How can an antibody grip a surface made mostly of loops, where hydrophobic side chains lie among charges and exposed backbone? It has to cover the nonpolar parts while giving partners to the polar groups it takes out of water. That was the problem posed by our target, a formyl transferase N-terminal domain-containing protein. Every structure and every verdict on binding here came from computation, with nothing measured.

The target's sequence was: MVQQWEGDWILSFKSDFILAPDVITKARRGAINFHPAPVKYRGIGGYQYAIDNKDTNFGVTCHYIDSQIDHGNIIKVTEFGIISGETPESLMSRTAAYALSLFHEISARIRNAQEIPHVNIQWLGKLYTRTQLSTYLSCRKKRSTA

The starting antibody Fv was: VH: DVQLQESGPSLVKPSQTLSLTCSVTGDVEEVETASWIRKFPGNRLEYMGFVNEEDETYYNPSLKSRISITRDTSKNQYYLDLNSVTTEDTATYYCANGSSEYWGQGTLVTVSA VL: DIVLTQSPATLSVTPGNSVSLSCRASQSVTFQLHWYQQKSHESPRLLIKYASQSLSGIPSRFSGSGSGTDFTLSINSVETEDFGMYFCQQRRIFEITFGGGTKLEIK

Predicted complex (target, then binder):
Amino acid sequence: MVQQWEGDWILSFKSDFILAPDVITKARRGAINFHPAPVKYRGIGGYQYAIDNKDTNFGVTCHYIDSQIDHGNIIKVTEFGIISGETPESLMSRTAAYALSLFHEISARIRNAQEIPHVNIQWLGKLYTRTQLSTYLSCRKKRSTA
Amino acid sequence: DVQLQESGPSLVKPSQTLSLTCSVTGDVEEVETASWIRKFPGNRLEYMGFVNEEDETYYNPSLKSRISITRDTSKNQYYLDLNSVTTEDTATYYCANGSSEYWGQGTLVTVSA
Amino acid sequence: DIVLTQSPATLSVTPGNSVSLSCRASQSVTFQLHWYQQKSHESPRLLIKYASQSLSGIPSRFSGSGSGTDFTLSINSVETEDFGMYFCQQRRIFEITFGGGTKLEIK
């Protein structure tokens, strides 16, 4: 997890964790998160779910931080294809690279006082929690050993 | 489909603690973060604060010395405690989810001697 | 504190006509502004989120525009059920504040 200030902004990267409200309120111009999943997968476990669901695409979602996890106003989504034979581990590594690229794009716009993108894209689906992922992986393991 | 409903006393004496409960029924998982908002006589709305799924809170600075927002996930309930009330705390109190798509019906609380 | 100033305070309109309600912020809130409707004896109802995003179940005659400090709620062809109070709310981070409201009433 990486936090980085850009002037009066907070930029949060690879957020598996919720930023505390007292940290976020110190950002006078706004707080932005780079969520390493597409809008379909709020929370954690997206790599495993996407592979198991046989999704064809994955992505990174840049959004304003809000009181609900991975639910703030969306700035930009980067999509990319899931490749044949991909594992959750390889997808995570590739997603991190796309997330870093998007982070540099948005950081550069902030540094250059350029307008931050605004898209009419809304979040989908429910919040996936750590407890839900743990239960899911336990059930998945049982099916695999059968 | 989710329903929120506020409950608690309608009359509280000055200097006492106002305690309200927000009860959630239906699709309770859709209330990820619970908020409290109040409306004063004269139609002024004030955001009071929230509690999220990690029990982290935010309180309006004007209230932070007097307010506590908590939750009990086993009961699907959220609680507001406002200490040391005065007549200026007379308002209709609402609970809502974090995105403010779901609101309770509101409960009027009068603070008077 | 970010102050939201709504104008006009009261807007009288004949049903069928279109209106625009203004919300001005004392500082930029980017696109993080919501609009609510509240009718007598009812809870607030979210109409528009993030300046211009629609919600399921809200009539298409409601639309929002603007960014930064200047925001508009438009109601195309006002219906009798639309009369009531309208509030803007900014959500730039967690310092959430509301405007003073605009009363929409029959002319």

Numbering runs sequentially along each chain, rather than by an antibody scheme. I label binder residues VH or VL, so unlabelled residues are the target's. Each trial was made on the best design so far, the incumbent.

Trial 1 was VH E32D + VL R91S. The CDR-H1 glutamate formed a salt bridge with R42, hydrogen-bonded to Q68 and lay against L127, while the CDR-L3 arginine paired with D66. With the incumbent as reference, predicted affinity decreased sharply. The variant could not be placed reliably. Shortening both side chains may have put their partners out of reach, though neither edit was tested alone.

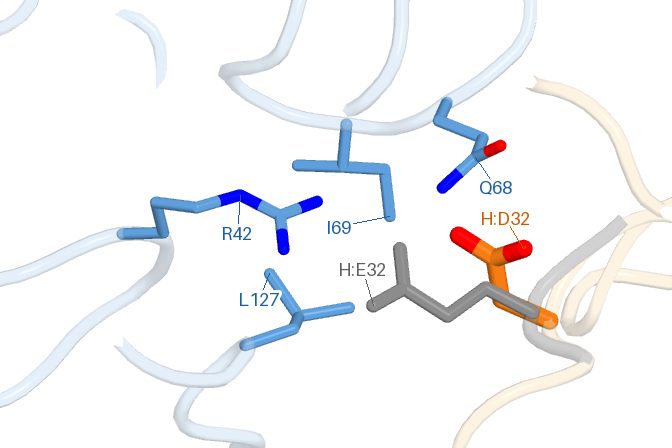
VH E32D, laid onto the earlier pose, is shown with the old side chain gray, the new one orange, and target R42, Q68, I69 and L127 blue. Throughout, dashed lines are the polar contacts of just the one model drawn; the discussion ignores those that don't recur across predictions.

Trial 2 was VH S99E + VL Y50L. The CDR-H3 serine's backbone hydrogen-bonded to Q68, and the CDR-L2 tyrosine bonded to D66 and touched N73. Judged against the incumbent, the pair conferred greatly diminished predicted binding. No dependable pose emerged. Losing the ring, or adding a carboxylate near an acidic loop, could have been responsible.

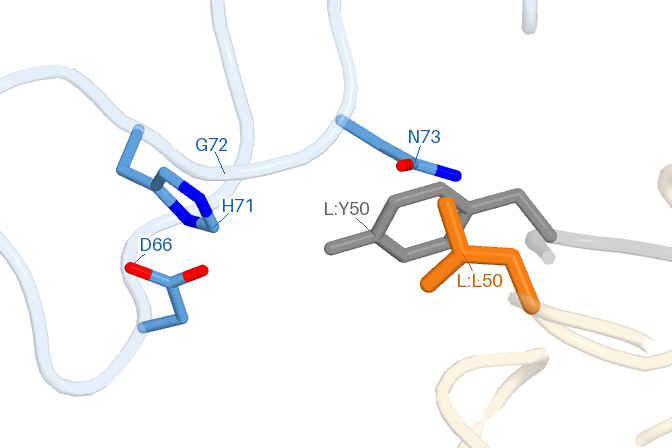
VL Y50L is shown with target D66, H71, G72 and N73.

Trial 3, VL I96T, changed a CDR-L3 residue with no consistent target contact. The variant's affinity was estimated to be close to the incumbent's, and the edit was not kept. Threonine found no steady partner either. Elsewhere, VL R91 lost its salt bridge to D66 and VL Y50 gained a bond to the N73 backbone, changes that may have balanced.

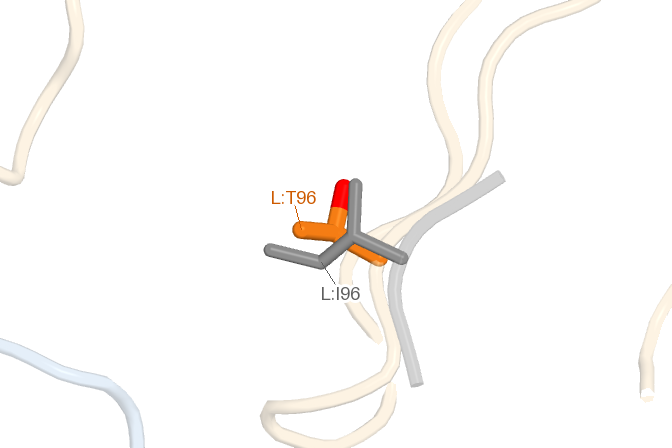
VL I96T is shown with no target residue near enough to draw.

Trial 4, VL K49P, replaced a framework lysine that hydrogen-bonded to Q122. Predicted affinity fell far below the incumbent's, and the binding orientation became uncertain. Proline cannot make that bond, and it probably also distorted the backbone leading into CDR-L2.

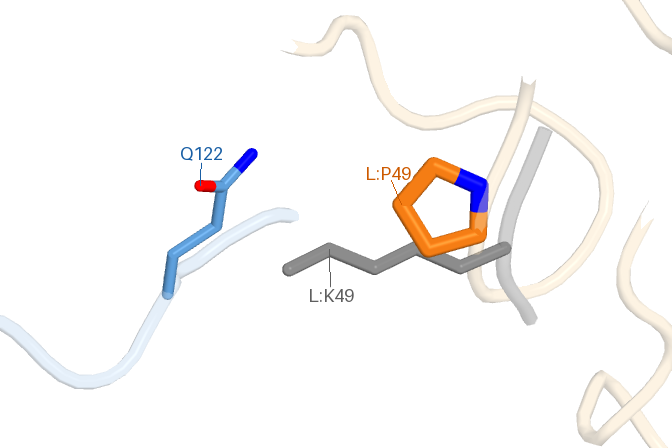
VL K49P is shown with target Q122.

Trial 5 was VL T30N+Y50W. The CDR-L1 threonine rested against Y64, and the tyrosine engaged D66 and N73. Together the edits conferred improved predicted binding, and the variant became the incumbent. Asparagine stayed against Y64, while tryptophan gave up the hydrogen bond and spread across D66, G72 and N73. The broader ring plausibly covered this loop better, although the gain belonged to the pair.

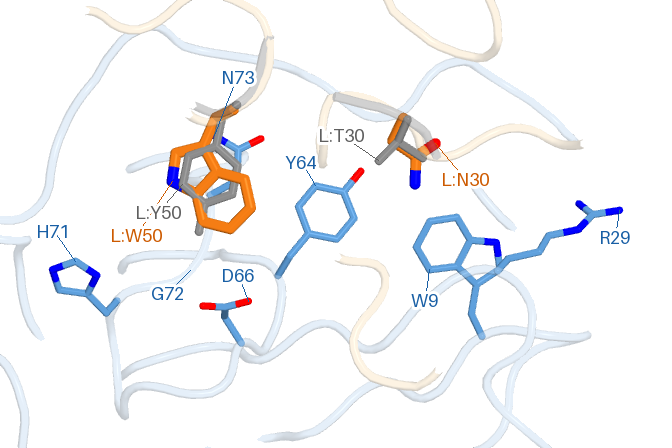
VL T30N+Y50W is shown with target residues including Y64, D66, G72 and N73.

Trial 6, VL F94Y, added a hydroxyl to a CDR-L3 ring that then touched I24. Affinity was estimated to be higher than the incumbent's, and the edit was carried forward. Tyrosine hydrogen-bonded to the L19 backbone and nestled among I18, L19, I24, I65, D66 and S67. It probably suited a hydrophobic patch that also offered a polar backbone partner.

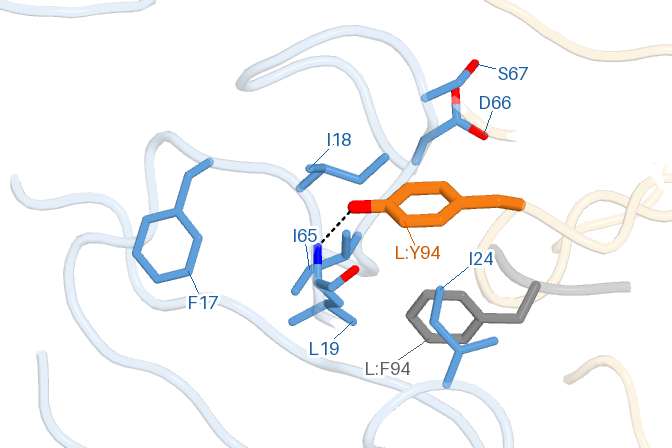
VL F94Y, with the old binder laid onto the new pose, is shown near target I18, L19, I24, I65, D66 and S67.

Trial 7 was VH N97L + VL N30G. The CDR-H3 asparagine only grazed Q68, whereas the VL asparagine touched Y64 and now bonded to the R29 backbone. Relative to the incumbent, predicted affinity decreased steeply. Neither replacement held a steady contact. Glycine removed an engaged side chain and may have loosened CDR-L1, but the leucine could have contributed too.

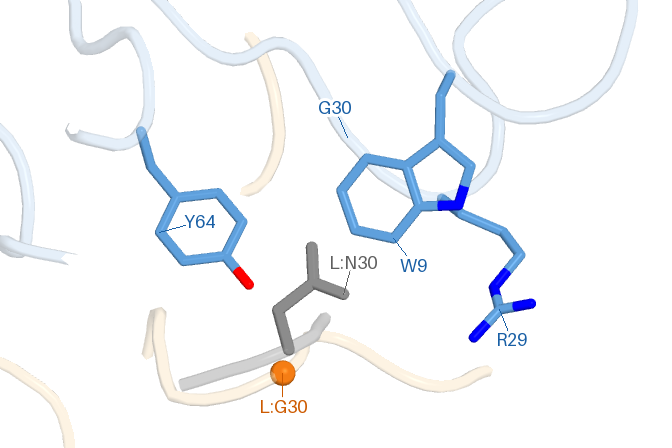
VL N30G is shown with target W9, R29, G30 and Y64.

Trial 8, VL S52N, altered a CDR-L2 serine with no regular partner on the target. It conferred essentially no change in predicted binding, and the incumbent stood. Asparagine merely brushed H118, apparently too lightly to matter.

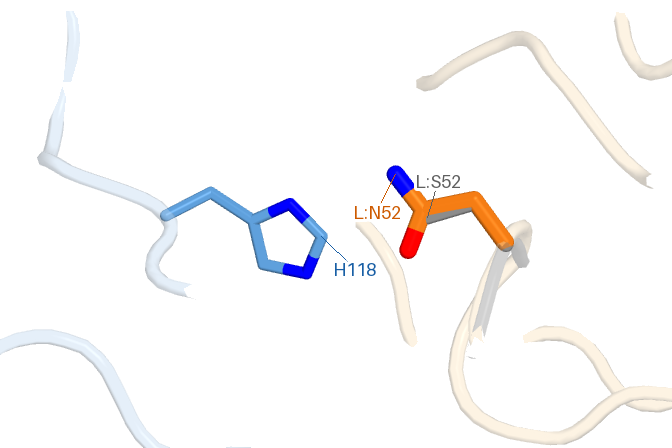
VL S52N is shown with target H118.

Trial 9 was VL F31Y+R92T. The CDR-L1 phenylalanine lay against H118, and the CDR-L3 arginine hydrogen-bonded to the R28 backbone. Affinity was estimated to be far lower than the incumbent's. Tyrosine retained H118, but threonine only skimmed I65, D66 and S67, and VL Y94 lost its bond to L19. The contacts cast more suspicion on the threonine, which was probably too short to reach R28.

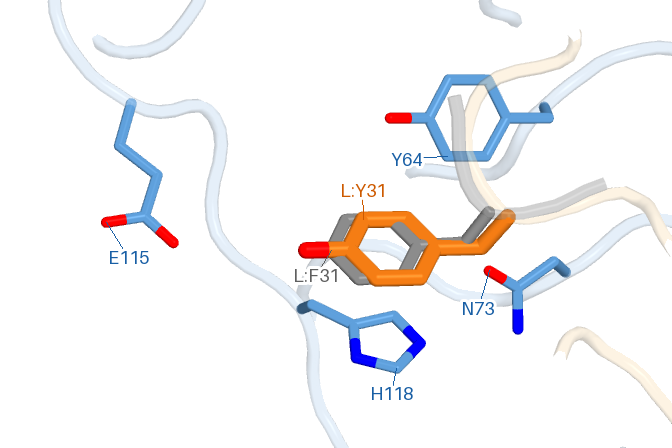
VL F31Y is shown with target Y64, N73, E115 and H118.

Trial 10 was VL Q32M+I93L. The CDR-L1 glutamine touched Y64 and bonded to the I65 backbone, while the CDR-L3 isoleucine sat against I24, A27 and G30. Predicted affinity dropped far below the incumbent's. Methionine kept Y64 but lost the hydrogen bond. Leucine kept only I24 of the old partners, adding a bond from its backbone to S67. Either the missing amide or the altered branching might explain the fall.

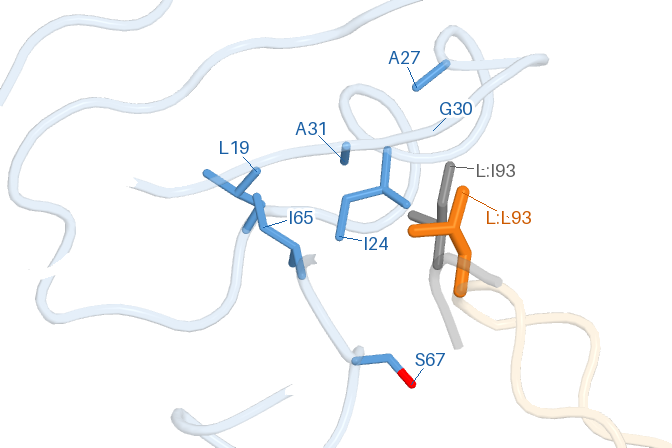
VL I93L is shown with target residues including I24, A27, G30 and S67.

Trial 11, VL I93Y, changed that same isoleucine, beside I24, A27 and G30, on its own. Judged against the incumbent, it conferred diminished predicted binding. Yet tyrosine kept those neighbours, reached A31 and bonded to the backbones of A27 and G30. Meanwhile VL Q32 lost its bond to I65, VL W50 left D66 and VL Y94 left I24. The bulkier residue seems to have gained its contacts at the expense of others.

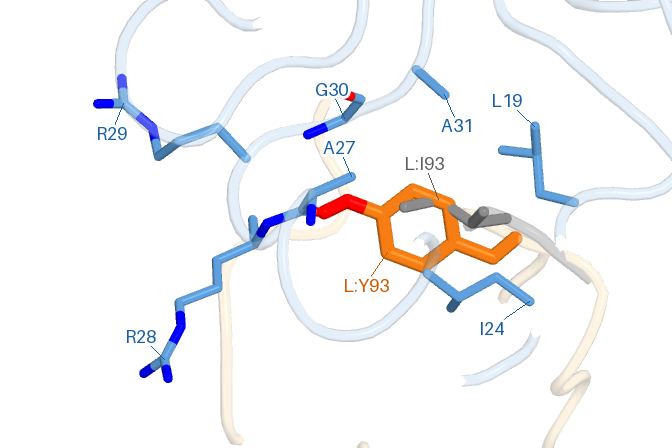
VL I93Y is shown with target residues including I24, A27, G30 and A31.

Trial 12, VH G98D, replaced a CDR-H3 glycine whose backbone bonded to S67 and Q68. Affinity was estimated to be close to that of the incumbent, which stayed. Aspartate hydrogen-bonded to S67 but brought its negative charge near D66, so repulsion may have offset any benefit.

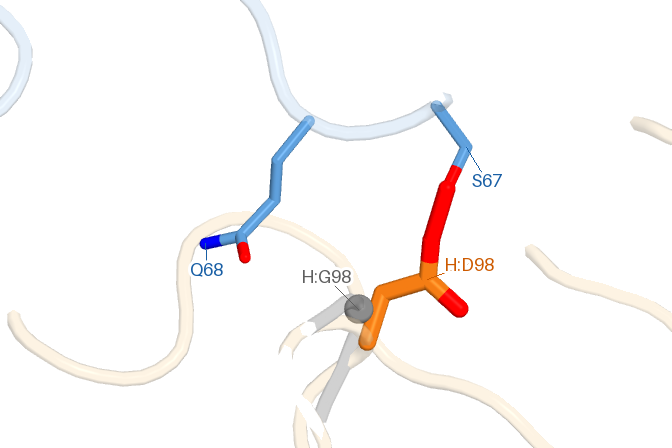
VH G98D is shown with target S67 and Q68.

Trial 13, VH E53Y, changed a CDR-H2 glutamate that made only glancing contact with L127 and T129. Predicted affinity increased, and this variant became the incumbent. Tyrosine both lay against D70 and hydrogen-bonded to it, while VH E32 and VH T33 gained bonds to the backbones of D70 and Q68, respectively. A neutral hydrogen-bond donor presumably suited that aspartate better than another acid did.

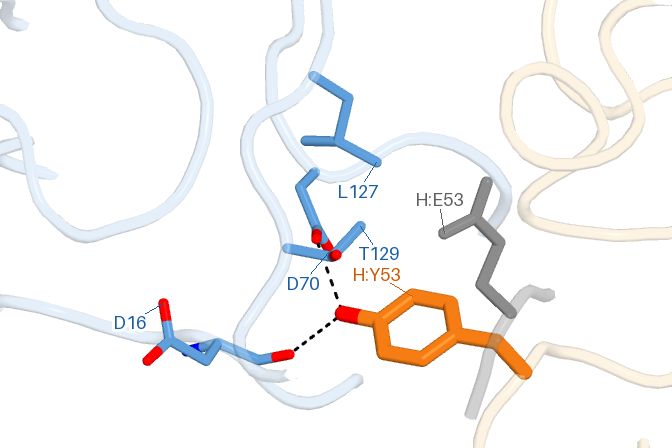
VH E53Y is shown with target D16, D70, L127 and T129.

Trial 14 repeated VL S52N in the new incumbent, where the serine still lacked a steady partner. The edit conferred no appreciable change in predicted binding and was left behind. Asparagine again scarcely reached H118, suggesting a position at the rim of the interface.

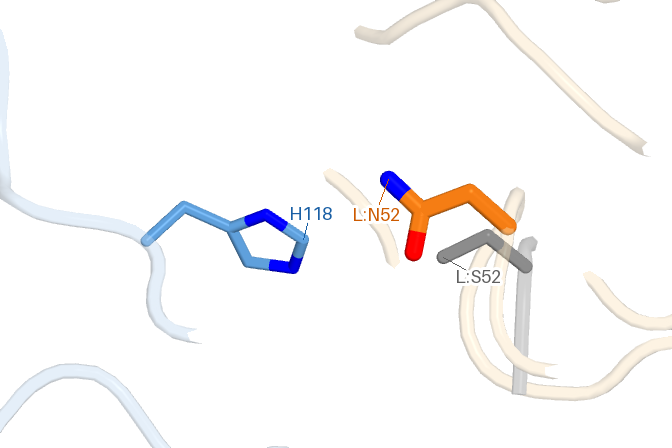
VL S52N is shown beside target H118.

Trial 15 was VL W50Y+I93L. The tryptophan covered D66, G72 and N73, and the isoleucine touched I24. Affinity was estimated to be lower than the incumbent's. The pose shifted, with tyrosine bonding to D66 and the H71 backbone, and leucine moving to A31 and I65. VH E32 and VH T33 lost their recently gained backbone bonds. That rearrangement may have outweighed the new bonds, and either edit could have driven it.

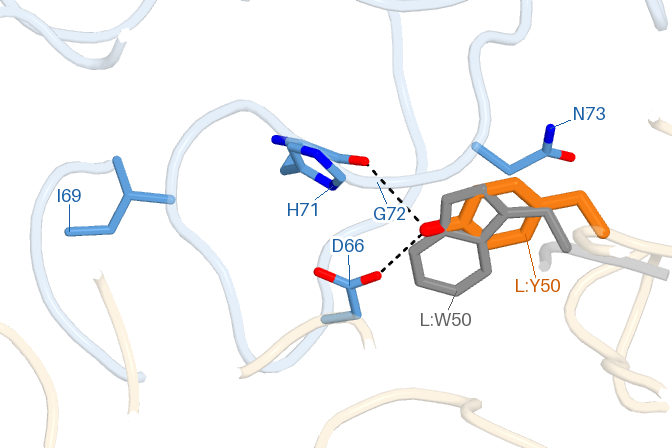
VL W50Y is shown with target D66, I69, H71, G72 and N73.

Trial 16 was VL F31Y+I96T. The phenylalanine rested on H118, and the isoleucine now lightly touched S67 and Q68. Predicted affinity was roughly maintained, and the incumbent stayed. Tyrosine kept H118, while threonine had no steady contact. This tolerance of VL F31Y suggested that VL R92T had done the damage in trial 9, although the backgrounds differed.

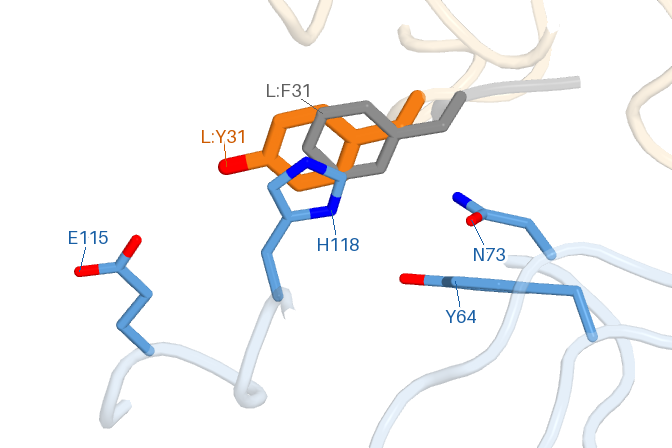
VL F31Y is shown beside target Y64, N73, E115 and H118.

The best design overall was therefore that of trial 13, carrying VH E53Y and VL T30N+Y50W+F94Y. It was predicted to bind far better than the starting antibody, and its interface was modelled with confidence.

Its sequence was: VH: DVQLQESGPSLVKPSQTLSLTCSVTGDVEEVETASWIRKFPGNRLEYMGFVNYEDETYYNPSLKSRISITRDTSKNQYYLDLNSVTTEDTATYYCANGSSEYWGQGTLVTVSA VL: DIVLTQSPATLSVTPGNSVSLSCRASQSVNFQLHWYQQKSHESPRLLIKWASQSLSGIPSRFSGSGSGTDFTLSINSVETEDFGMYFCQQRRIYEITFGGGTKLEIK

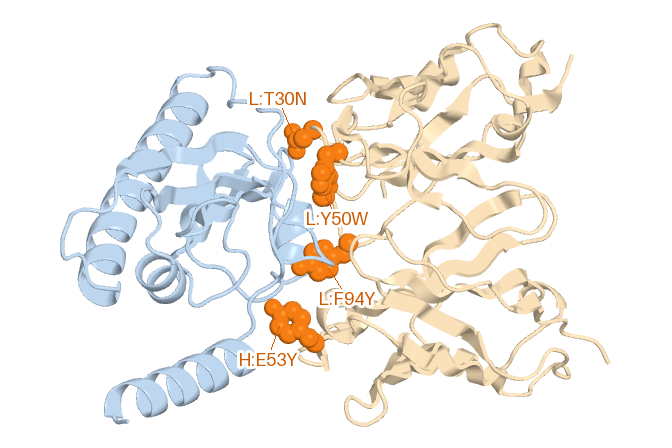
The final complex is shown with the target pale blue, the binder pale orange, and side chains that differ from the start as orange spheres.

So what did this target want from a binder? The predictions favored aromatic side chains that also carried a polar group. The clearest cases, each tested alone, were VL Y94, lying among I18, P21 and I24 while bonding to the L19 backbone, and VH Y53 against D70. They also favored VL W50 across D66, G72 and N73, together with VL N30 beside Y64, though that evidence came from paired edits.

Around those rings, the favored design used polar side chains able to reach the target's backbone: VL N30 to R29, VL Q32 to I65 and VL R92 to R28. It matched charges through VH E32 with R42 and VL R91 with D66, although the latter bridge once disappeared without predicted cost. It also kept a ring at VL 31 against H118, an isoleucine at VL 93 against I24, and VL K49 bonded to Q122. VH T33, VH S35 and VH Y47, none of them edited, supplied hydrogen bonds to Q68.

The predictions disfavored proline at VL 49, tyrosine at VL 93, and paired edits that shortened those polar side chains or stripped their bonding groups. An acid at VH 98 and small changes at VL 52 or VL 96 bought nothing. Above all, new contacts at an edited residue did not ensure better predicted binding, so each has to be weighed against what the rest of the interface gives up.